Biochemist: This site on a protein adenylyltransferase mixes greasy side chains, acidic groups and the exposed backbone of a strand. How does a 93-residue minibinder cover the grease while giving the polar groups partners?

The target is: MEMNKNNFKFKKTEIGLIPEDWEVVKYIKVLKKLKPILEREFKVSKIGLFGSVVRNEQSQDSDIDIIVEFSEPIGLKFVELAEFLEKKLGRKVDLVSSKGISPYIKPYIEKEVIYI

The starting binder is: PSLRELLEELPRRLPRDYVEARRNLFRARPQREFVRRFFMFLRASAREEGLSDEVISRILERLREAKEVEAMLDFIMEVVTKGPLRIYEEITQ

A model of the two together, with the target as the first chain:
Amino acid sequence: MEMNKNNFKFKKTEIGLIPEDWEVVKYIKVLKKLKPILEREFKVSKIGLFGSVVRNEQSQDSDIDIIVEFSEPIGLKFVELAEFLEKKLGRKVDLVSSKGISPYIKPYIEKEVIYI
Amino acid sequence: PSLRELLEELPRRLPRDYVEARRNLFRARPQREFVRRFFMFLRASAREEGLSDEVISRILERLREAKEVEAMLDFIMEVVTKGPLRIYEEITQ
């Protein structure tokens, strides 16, 4: 996805002008690098970002909303996955599994989700 | 907080965490909070009752074997309700 769609504001840094929504691009890059580990260790078949971070409405204290789908049940590893993602992304995450999401809520998530 | 205070408080809090986790099977956060408090309970119990590493290891092994989140949550409450040593005896029979 081209970043300039949502980048009507820029900030000046030592390396030049960068979009103010740089933070979400960072998370996308991290998650893409983690994908083999997520698939192998946590049985993740699908992972996406949604919520305030993709809408560029996050505050400094906002959690990163992450939706996942698993190829098989993982039990306790669901909890461990949330901890792993927090360590790798450097921010609290709100991890949800797509399997149990209400059909009344799921369409709203799907309208904005960025799948990795 | 003292070991005695933990062993009085954690069994009271854990059922509330369980209910929240059970109501929100699709969210990691309530489950993470429940599991975190369970580990505090298990550590406090191990110190108070002098539980061996074998007892603790077998309980954690069984916890990891639970493939479904519901089964994992229910096993934790079984340990809290019956006590770690009783569960260990049931596992090893």

Structural biologist: We can follow edits to the binder, each step compared with the best design so far. All structures and outcomes here are computed predictions, not measurements.

Biochemist: Take arginine 29 to tyrosine. The arginine forms a salt bridge with target Asp63 and a hydrogen bond to the backbone of target Val93. Any binding benefit?

Structural biologist: None, it's a large predicted liability. No reliable bound arrangement emerges, probably because a neutral ring cannot replace the charge pairing.

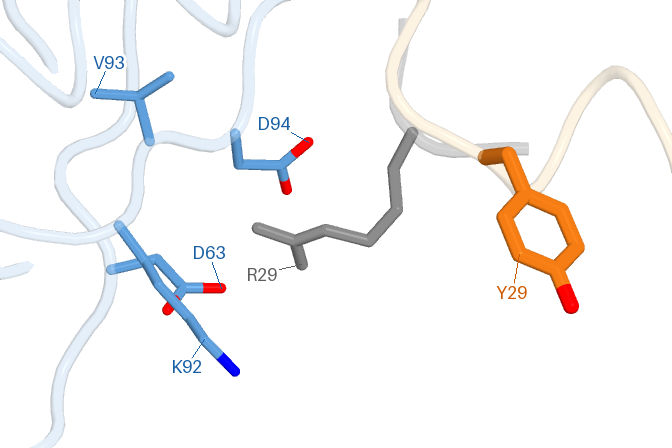
Arginine 29 to tyrosine, overlaid on the earlier pose near target Asp63 and Val93, with the old side chain gray, the new one orange and target residues blue. Only one of the repeated predictions is pictured each time, with dashes for its possible hydrogen bonds; a bond that most other predictions lack is treated as absent in the text.

Biochemist: Loop residue Lys67 makes a backbone hydrogen bond with target Gly75. Does lysine 67 to isoleucine weaken binding?

Structural biologist: Yes, in the prediction. The bond survives, isoleucine packs against target Pro73, and binder Val69 reaches target Gly75, so the contacts don't explain the loss.

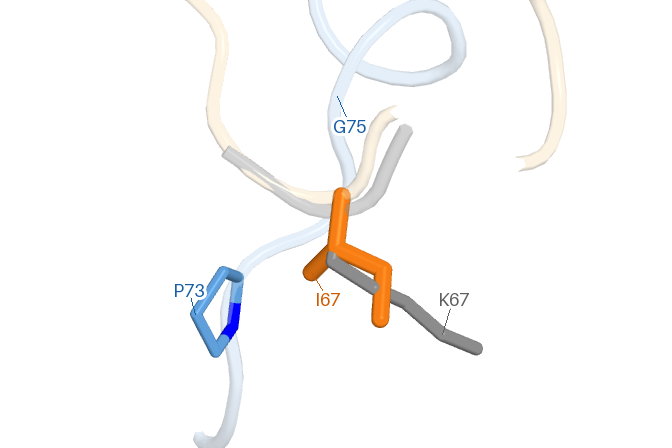
Lysine 67 to isoleucine, with target Pro73 and Gly75.

Biochemist: Binder Arg27 pairs with target Asp94 and rests on target Val96. What is the expected outcome of arginine 27 to alanine?

Structural biologist: Binding is likely much impaired, and the complex has no dependable pose. A methyl group presumably offers neither the charge nor the reach this strand calls for.

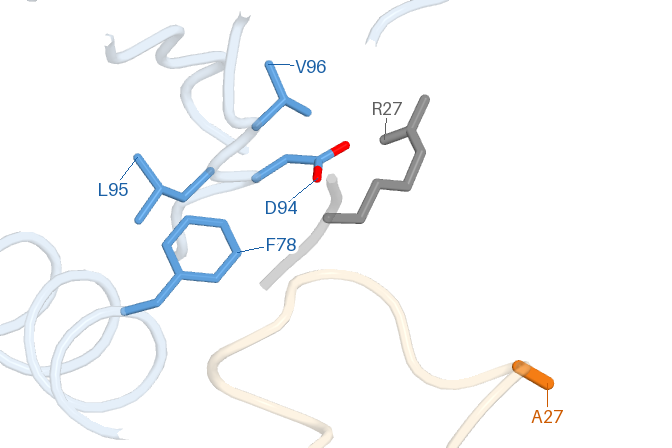
Arginine 27 to alanine, overlaid on the earlier pose near target Asp94 and Val96.

Biochemist: In helix 3, Arg64 lies against target Leu76 and pairs with target Glu80. With arginine 64 to glycine, would the binder hold more firmly?

Structural biologist: No, far less firmly by prediction. Both contacts vanish, and glycine may also loosen the helix.

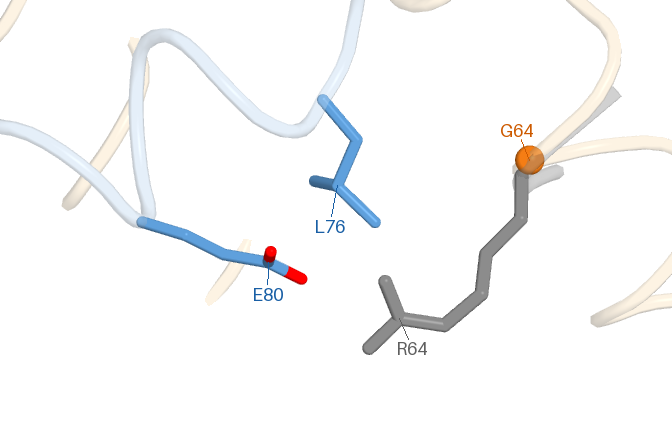
Arginine 64 to glycine, with target Leu76 and Glu80.

Biochemist: Ala28, in helix 2, touches target Phe78 and Leu95 and bonds to the latter's backbone. Any gain from alanine 28 to valine?

Structural biologist: None, it's a computed liability. Valine keeps those contacts and adds target Val79 and Ala82, but binder Arg29 loses its bond to target Val93, and binder Arg32 its packing on target Glu83. The extra bulk may nudge the helix out of place.

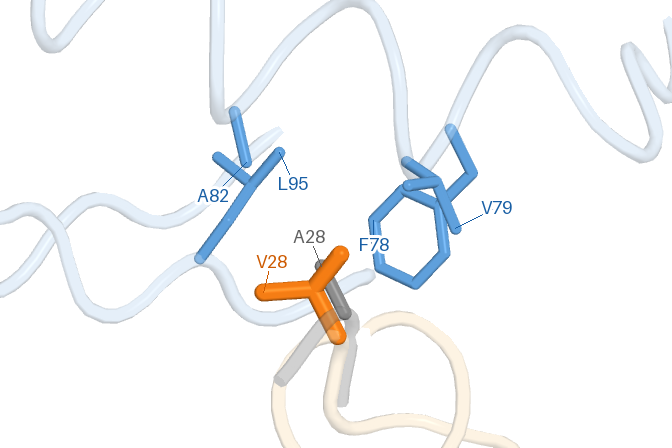
Alanine 28 to valine, with target Phe78, Val79, Ala82 and Leu95.

Biochemist: Loop residue Phe26 covers target Val96, Gly100 and Ile101, and its backbone bonds to target Ser97. Does phenylalanine 26 to glycine weaken binding?

Structural biologist: No, it is predicted to strengthen it, and this becomes the best design so far. The backbone bond remains, while the ring's contacts go, as does binder Arg32's packing on target Glu83. Lost contacts don't explain a gain, though glycine may let the loop settle more comfortably along the strand.

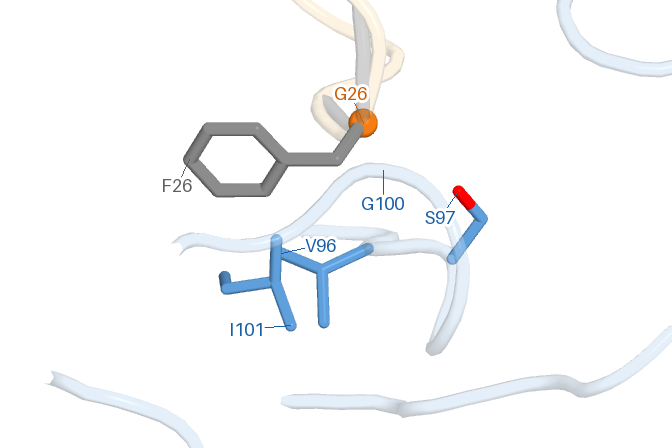
Phenylalanine 26 to glycine, with target Val96, Ser97, Gly100 and Ile101.

Biochemist: Leu63 in the binder's helix 3 sits against target Leu76. What should we expect from leucine 63 to alanine?

Structural biologist: Likely a severe loss of binding. Alanine only grazes that leucine, and binder Val69's new contacts with target Gly75 and Phe78 don't compensate. Burying target Leu76 seems to need the longer side chain.

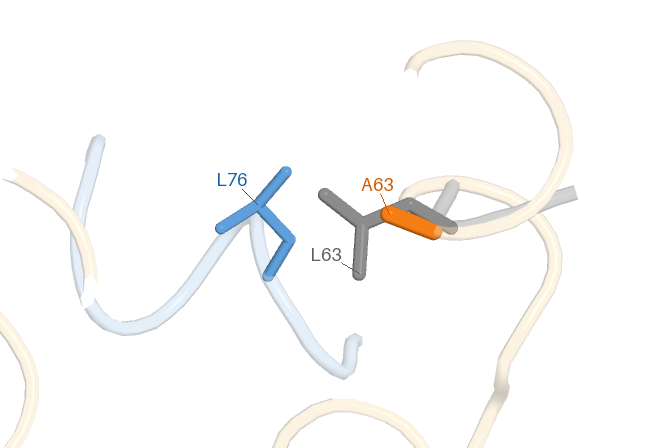
Leucine 63 to alanine, with target Leu76.

Biochemist: This step combines leucine 25 to phenylalanine, glycine 26 to asparagine, arginine 32 to tyrosine and glutamate 68 to phenylalanine. On the target, the leucine brushes Phe78 and Ser97, the glycine bonds to Ser97, the arginine touches Val79 and pairs with Glu86, and the glutamate rests on Pro73. A firmer hold?

Structural biologist: No, a far weaker predicted one, with no trustworthy pose. Added bulk or the missing salt bridge could be responsible, but this step cannot separate the edits.

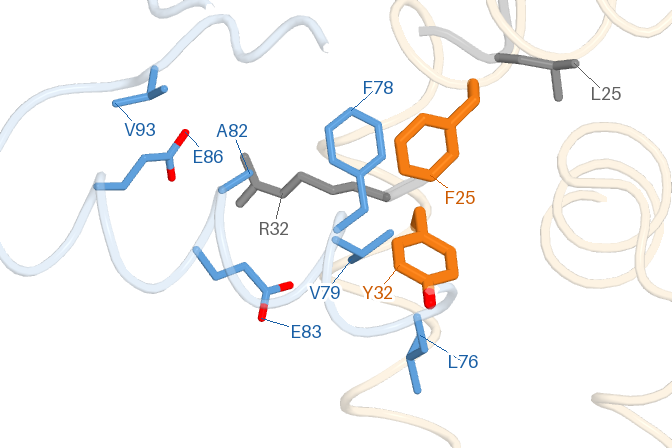
Arginine 32 to tyrosine and leucine 25 to phenylalanine, overlaid on the earlier pose near target Phe78, Val79 and Glu86.

Biochemist: Now glycine 26 to leucine, alanine 28 to phenylalanine, arginine 29 to histidine and valine 69 to glutamine. The first three meet target Ser97, Phe78, Leu95, Asp63 and Val93 as before, and the valine skims target Gly75 and Phe78. Any benefit?

Structural biologist: None, the set is a heavy predicted liability, and the binder cannot be placed with confidence. Crowding at binder position 28 and lost charge at 29 would fit the earlier steps, though neither is isolated here.

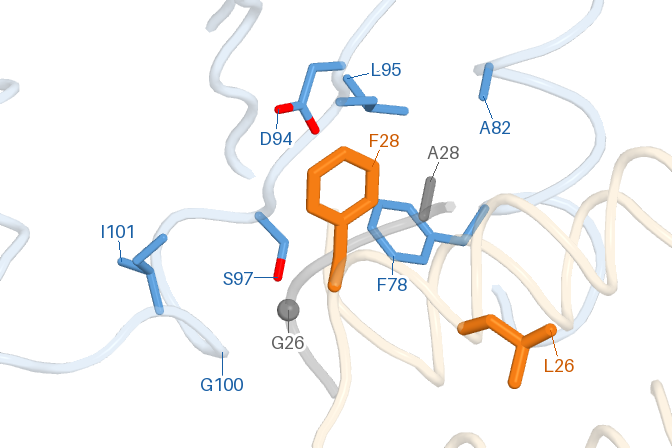
Glycine 26 to leucine and alanine 28 to phenylalanine, overlaid on the earlier pose near target Phe78, Leu95 and Ser97.

Biochemist: Loop residue Glu68 leans on target Pro73. Does glutamate 68 to aspartate weaken binding?

Structural biologist: No, modelled binding strengthens, and the edit is kept. Aspartate only brushes target Pro73, Ile74 and Gly75, but binder Val69 gains a backbone bond to target Ile74 and packs against target Phe78. The shorter side chain may let this stretch reseat. That apparently outweighs binder Lys67 and Arg29 losing their bonds to target backbone, and binder Arg64 nearing the like charge of target Lys77.

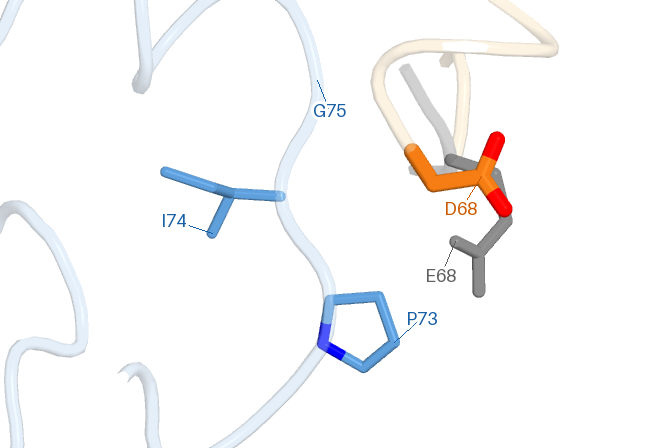
Glutamate 68 to aspartate, with target Pro73, Ile74 and Gly75.

Biochemist: Tyr88, in helix 5, has no stable contact with the target. What is expected of tyrosine 88 to phenylalanine?

Structural biologist: Likely comparable binding, so tyrosine stays. Phenylalanine makes no steady contact either, so the hydroxyl seems to matter little.

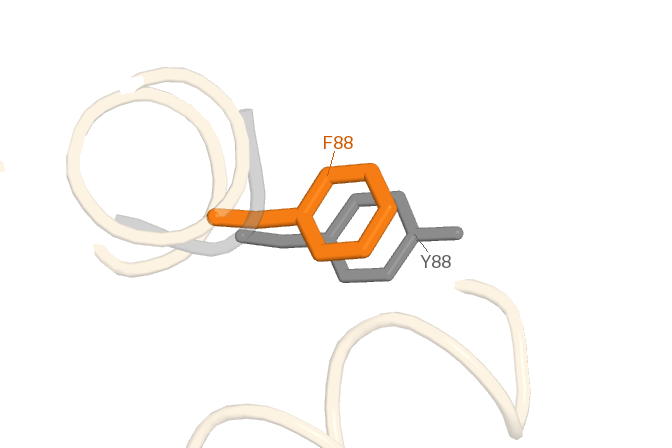
Tyrosine 88 to phenylalanine, with no target residue near enough to draw.

Biochemist: Consider valine 19 to glutamate, lysine 67 to proline, aspartate 74 to asparagine and glutamine 93 to arginine. Only the lysine meets the target, lightly, at Pro73, Ile74 and Gly75. Would the binder hold more firmly?

Structural biologist: Yes, the prediction is firmer, and all four carry forward. Proline makes the same light contacts and the others stay clear, so contacts offer no explanation. Proline might stiffen the loop, but no single edit can take the credit.

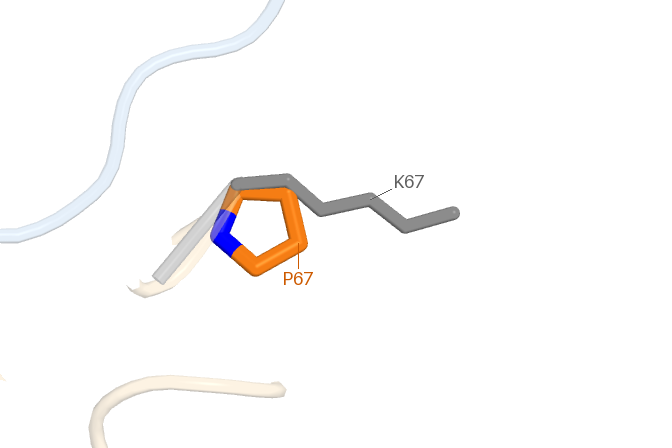
Lysine 67 to proline, with no target residue near enough to draw.

Biochemist: Loop residue Leu25 now grazes target Phe78 and Gly100. Any benefit from leucine 25 to arginine?

Structural biologist: None, predicted binding suffers. Arginine just brushes target Phe78. Binder Arg29 regains its bond to target Val93, but binder Gly26 loses a backbone bond it has acquired to target Gly100, which suggests a disturbed loop.

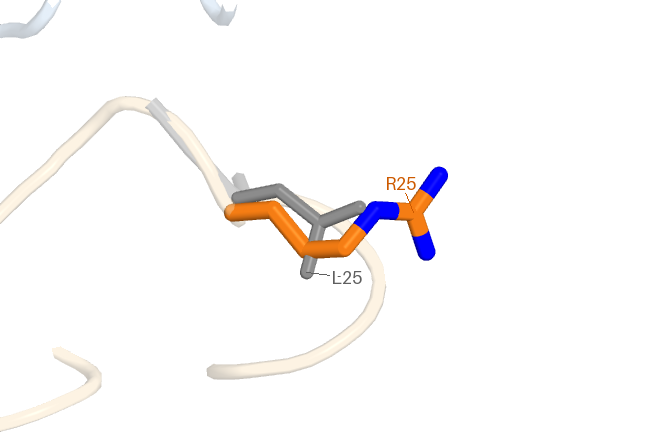
Leucine 25 to arginine, with no target residue near enough to draw.

Biochemist: Val35 in helix 2 contacts target Leu76. Does valine 35 to leucine weaken binding?

Structural biologist: Yes, it is computed to. Leucine also reaches target Val79, binder Arg32 pairs with target Glu83, and binder Val69 touches target Gly75. However, binder Leu63 leaves target Leu76, Arg32 leaves target Ala82, and binder Gly26 loses its bond to target Gly100. The larger side chain seems to displace a snug fit.

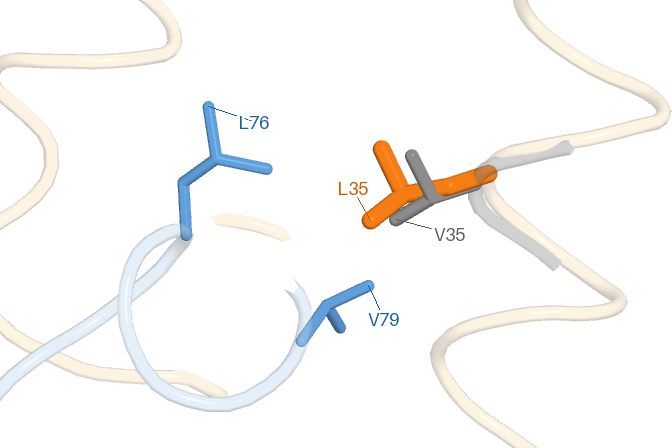
Valine 35 to leucine, with target Leu76 and Val79.

Biochemist: Pro11, in helix 1, makes no lasting target contact. What is the expectation for proline 11 to lysine?

Structural biologist: Binding is likely much the same, and proline stays. Lysine doesn't engage the target either, which is probably why.

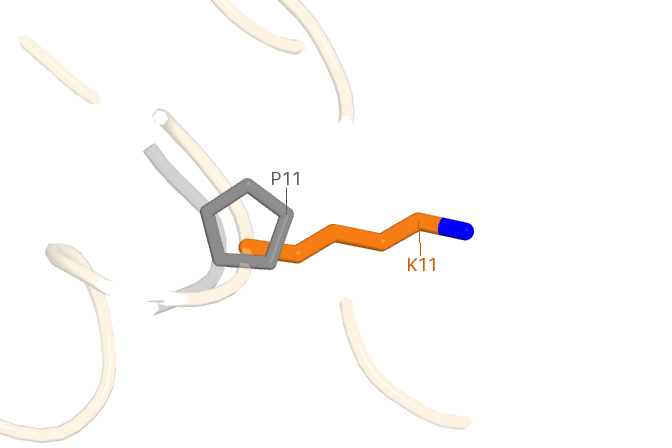
Proline 11 to lysine, with no target residue near enough to draw.

Biochemist: Take arginine 27 to lysine, proline 67 to lysine, aspartate 68 to glutamate and valine 69 to serine. The arginine pairs with target Asp94, the proline and aspartate skim target Pro73 through Gly75, and the valine holds target Ile74 and Phe78. A firmer grip?

Structural biologist: No, a weaker one is predicted. Binder Lys27 loses the salt bridge despite its charge, and Ser69 has no steady contact. Binder Lys67 bonds to the backbone of target Ile74 and Gly75, and it and binder Glu68 pack on target Pro73. Binder Arg29 regains target Val93, while binder Arg32 trades target Ala82 for Glu83. The losses at 27 and 69 are plausible causes, though neither is tested alone.

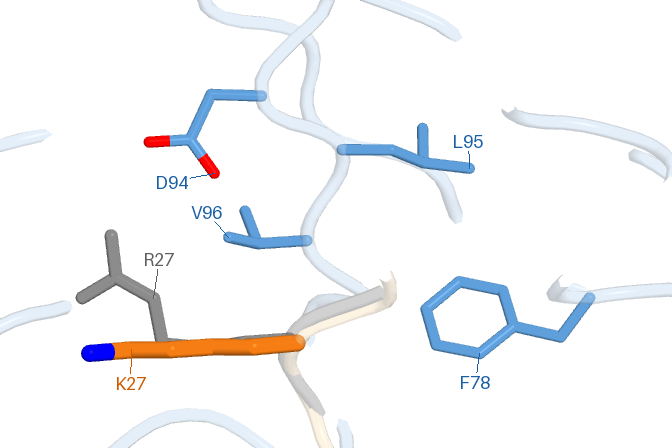
Arginine 27 to lysine, with target Phe78, Asp94, Leu95 and Val96.

Biochemist: Binder Arg32 lies across target Val79 and Ala82 and pairs with target Glu86. Any benefit from arginine 32 to tyrosine by itself?

Structural biologist: None, it's a major predicted liability. Tyrosine packs against target Val79 and Glu83, and binder Arg29 recovers its bond to target Val93, but the salt bridge is gone. This acidic helix face appears to want a positive charge.

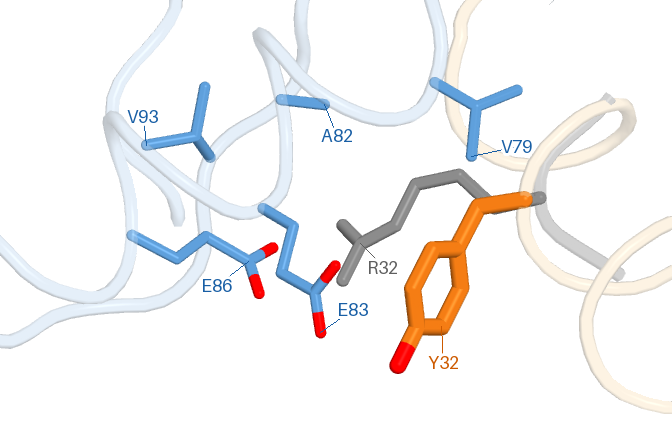
Arginine 32 to tyrosine, with target Val79, Ala82, Glu83 and Glu86.

Biochemist: Which design comes out best overall?

Structural biologist: The one combining phenylalanine 26 to glycine, glutamate 68 to aspartate, valine 19 to glutamate, lysine 67 to proline, aspartate 74 to asparagine and glutamine 93 to arginine. It is predicted to bind far better than the start, with a confidently modelled interface.

Its sequence is: PSLRELLEELPRRLPRDYEEARRNLGRARPQREFVRRFFMFLRASAREEGLSDEVISRILERLREAPDVEAMLNFIMEVVTKGPLRIYEEITR

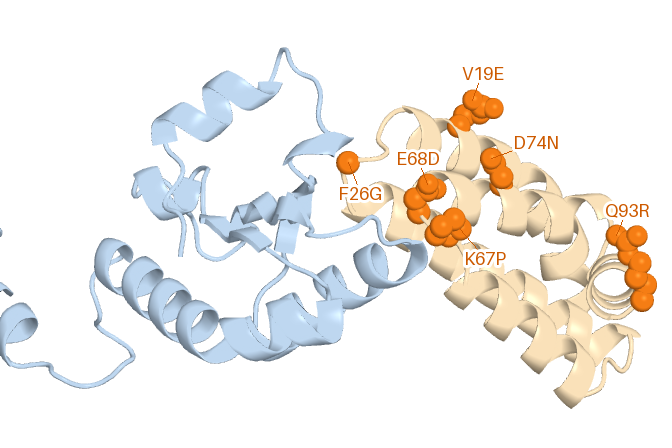
The final complex, with the target pale blue, the binder pale orange and side chains that differ from the start as orange spheres.

Biochemist: So what does this target want from a binder?

Structural biologist: The predictions favor arginines at binder positions 27, 29 and 32, facing target Asp94, Asp63 and Glu86. They favor small residues, binder Gly26 and Ala28, where the backbone bonds to target Ser97, Gly100 and Leu95. Target Leu76 is covered by the binder's hydrophobic Val35, Leu63 and Met72, and target Phe78 by binder Ala28, Gln31 and Val69. Aspartate at binder position 68 appears to help Val69 bond to target Ile74.

They disfavor neutral replacements for those arginines, extra bulk at binder positions 28 and 35, arginine at 25, isoleucine at 67, and trimming 63 to alanine or 64 to glycine. Added contacts can cost better ones nearby, so judge each edit by the whole interface.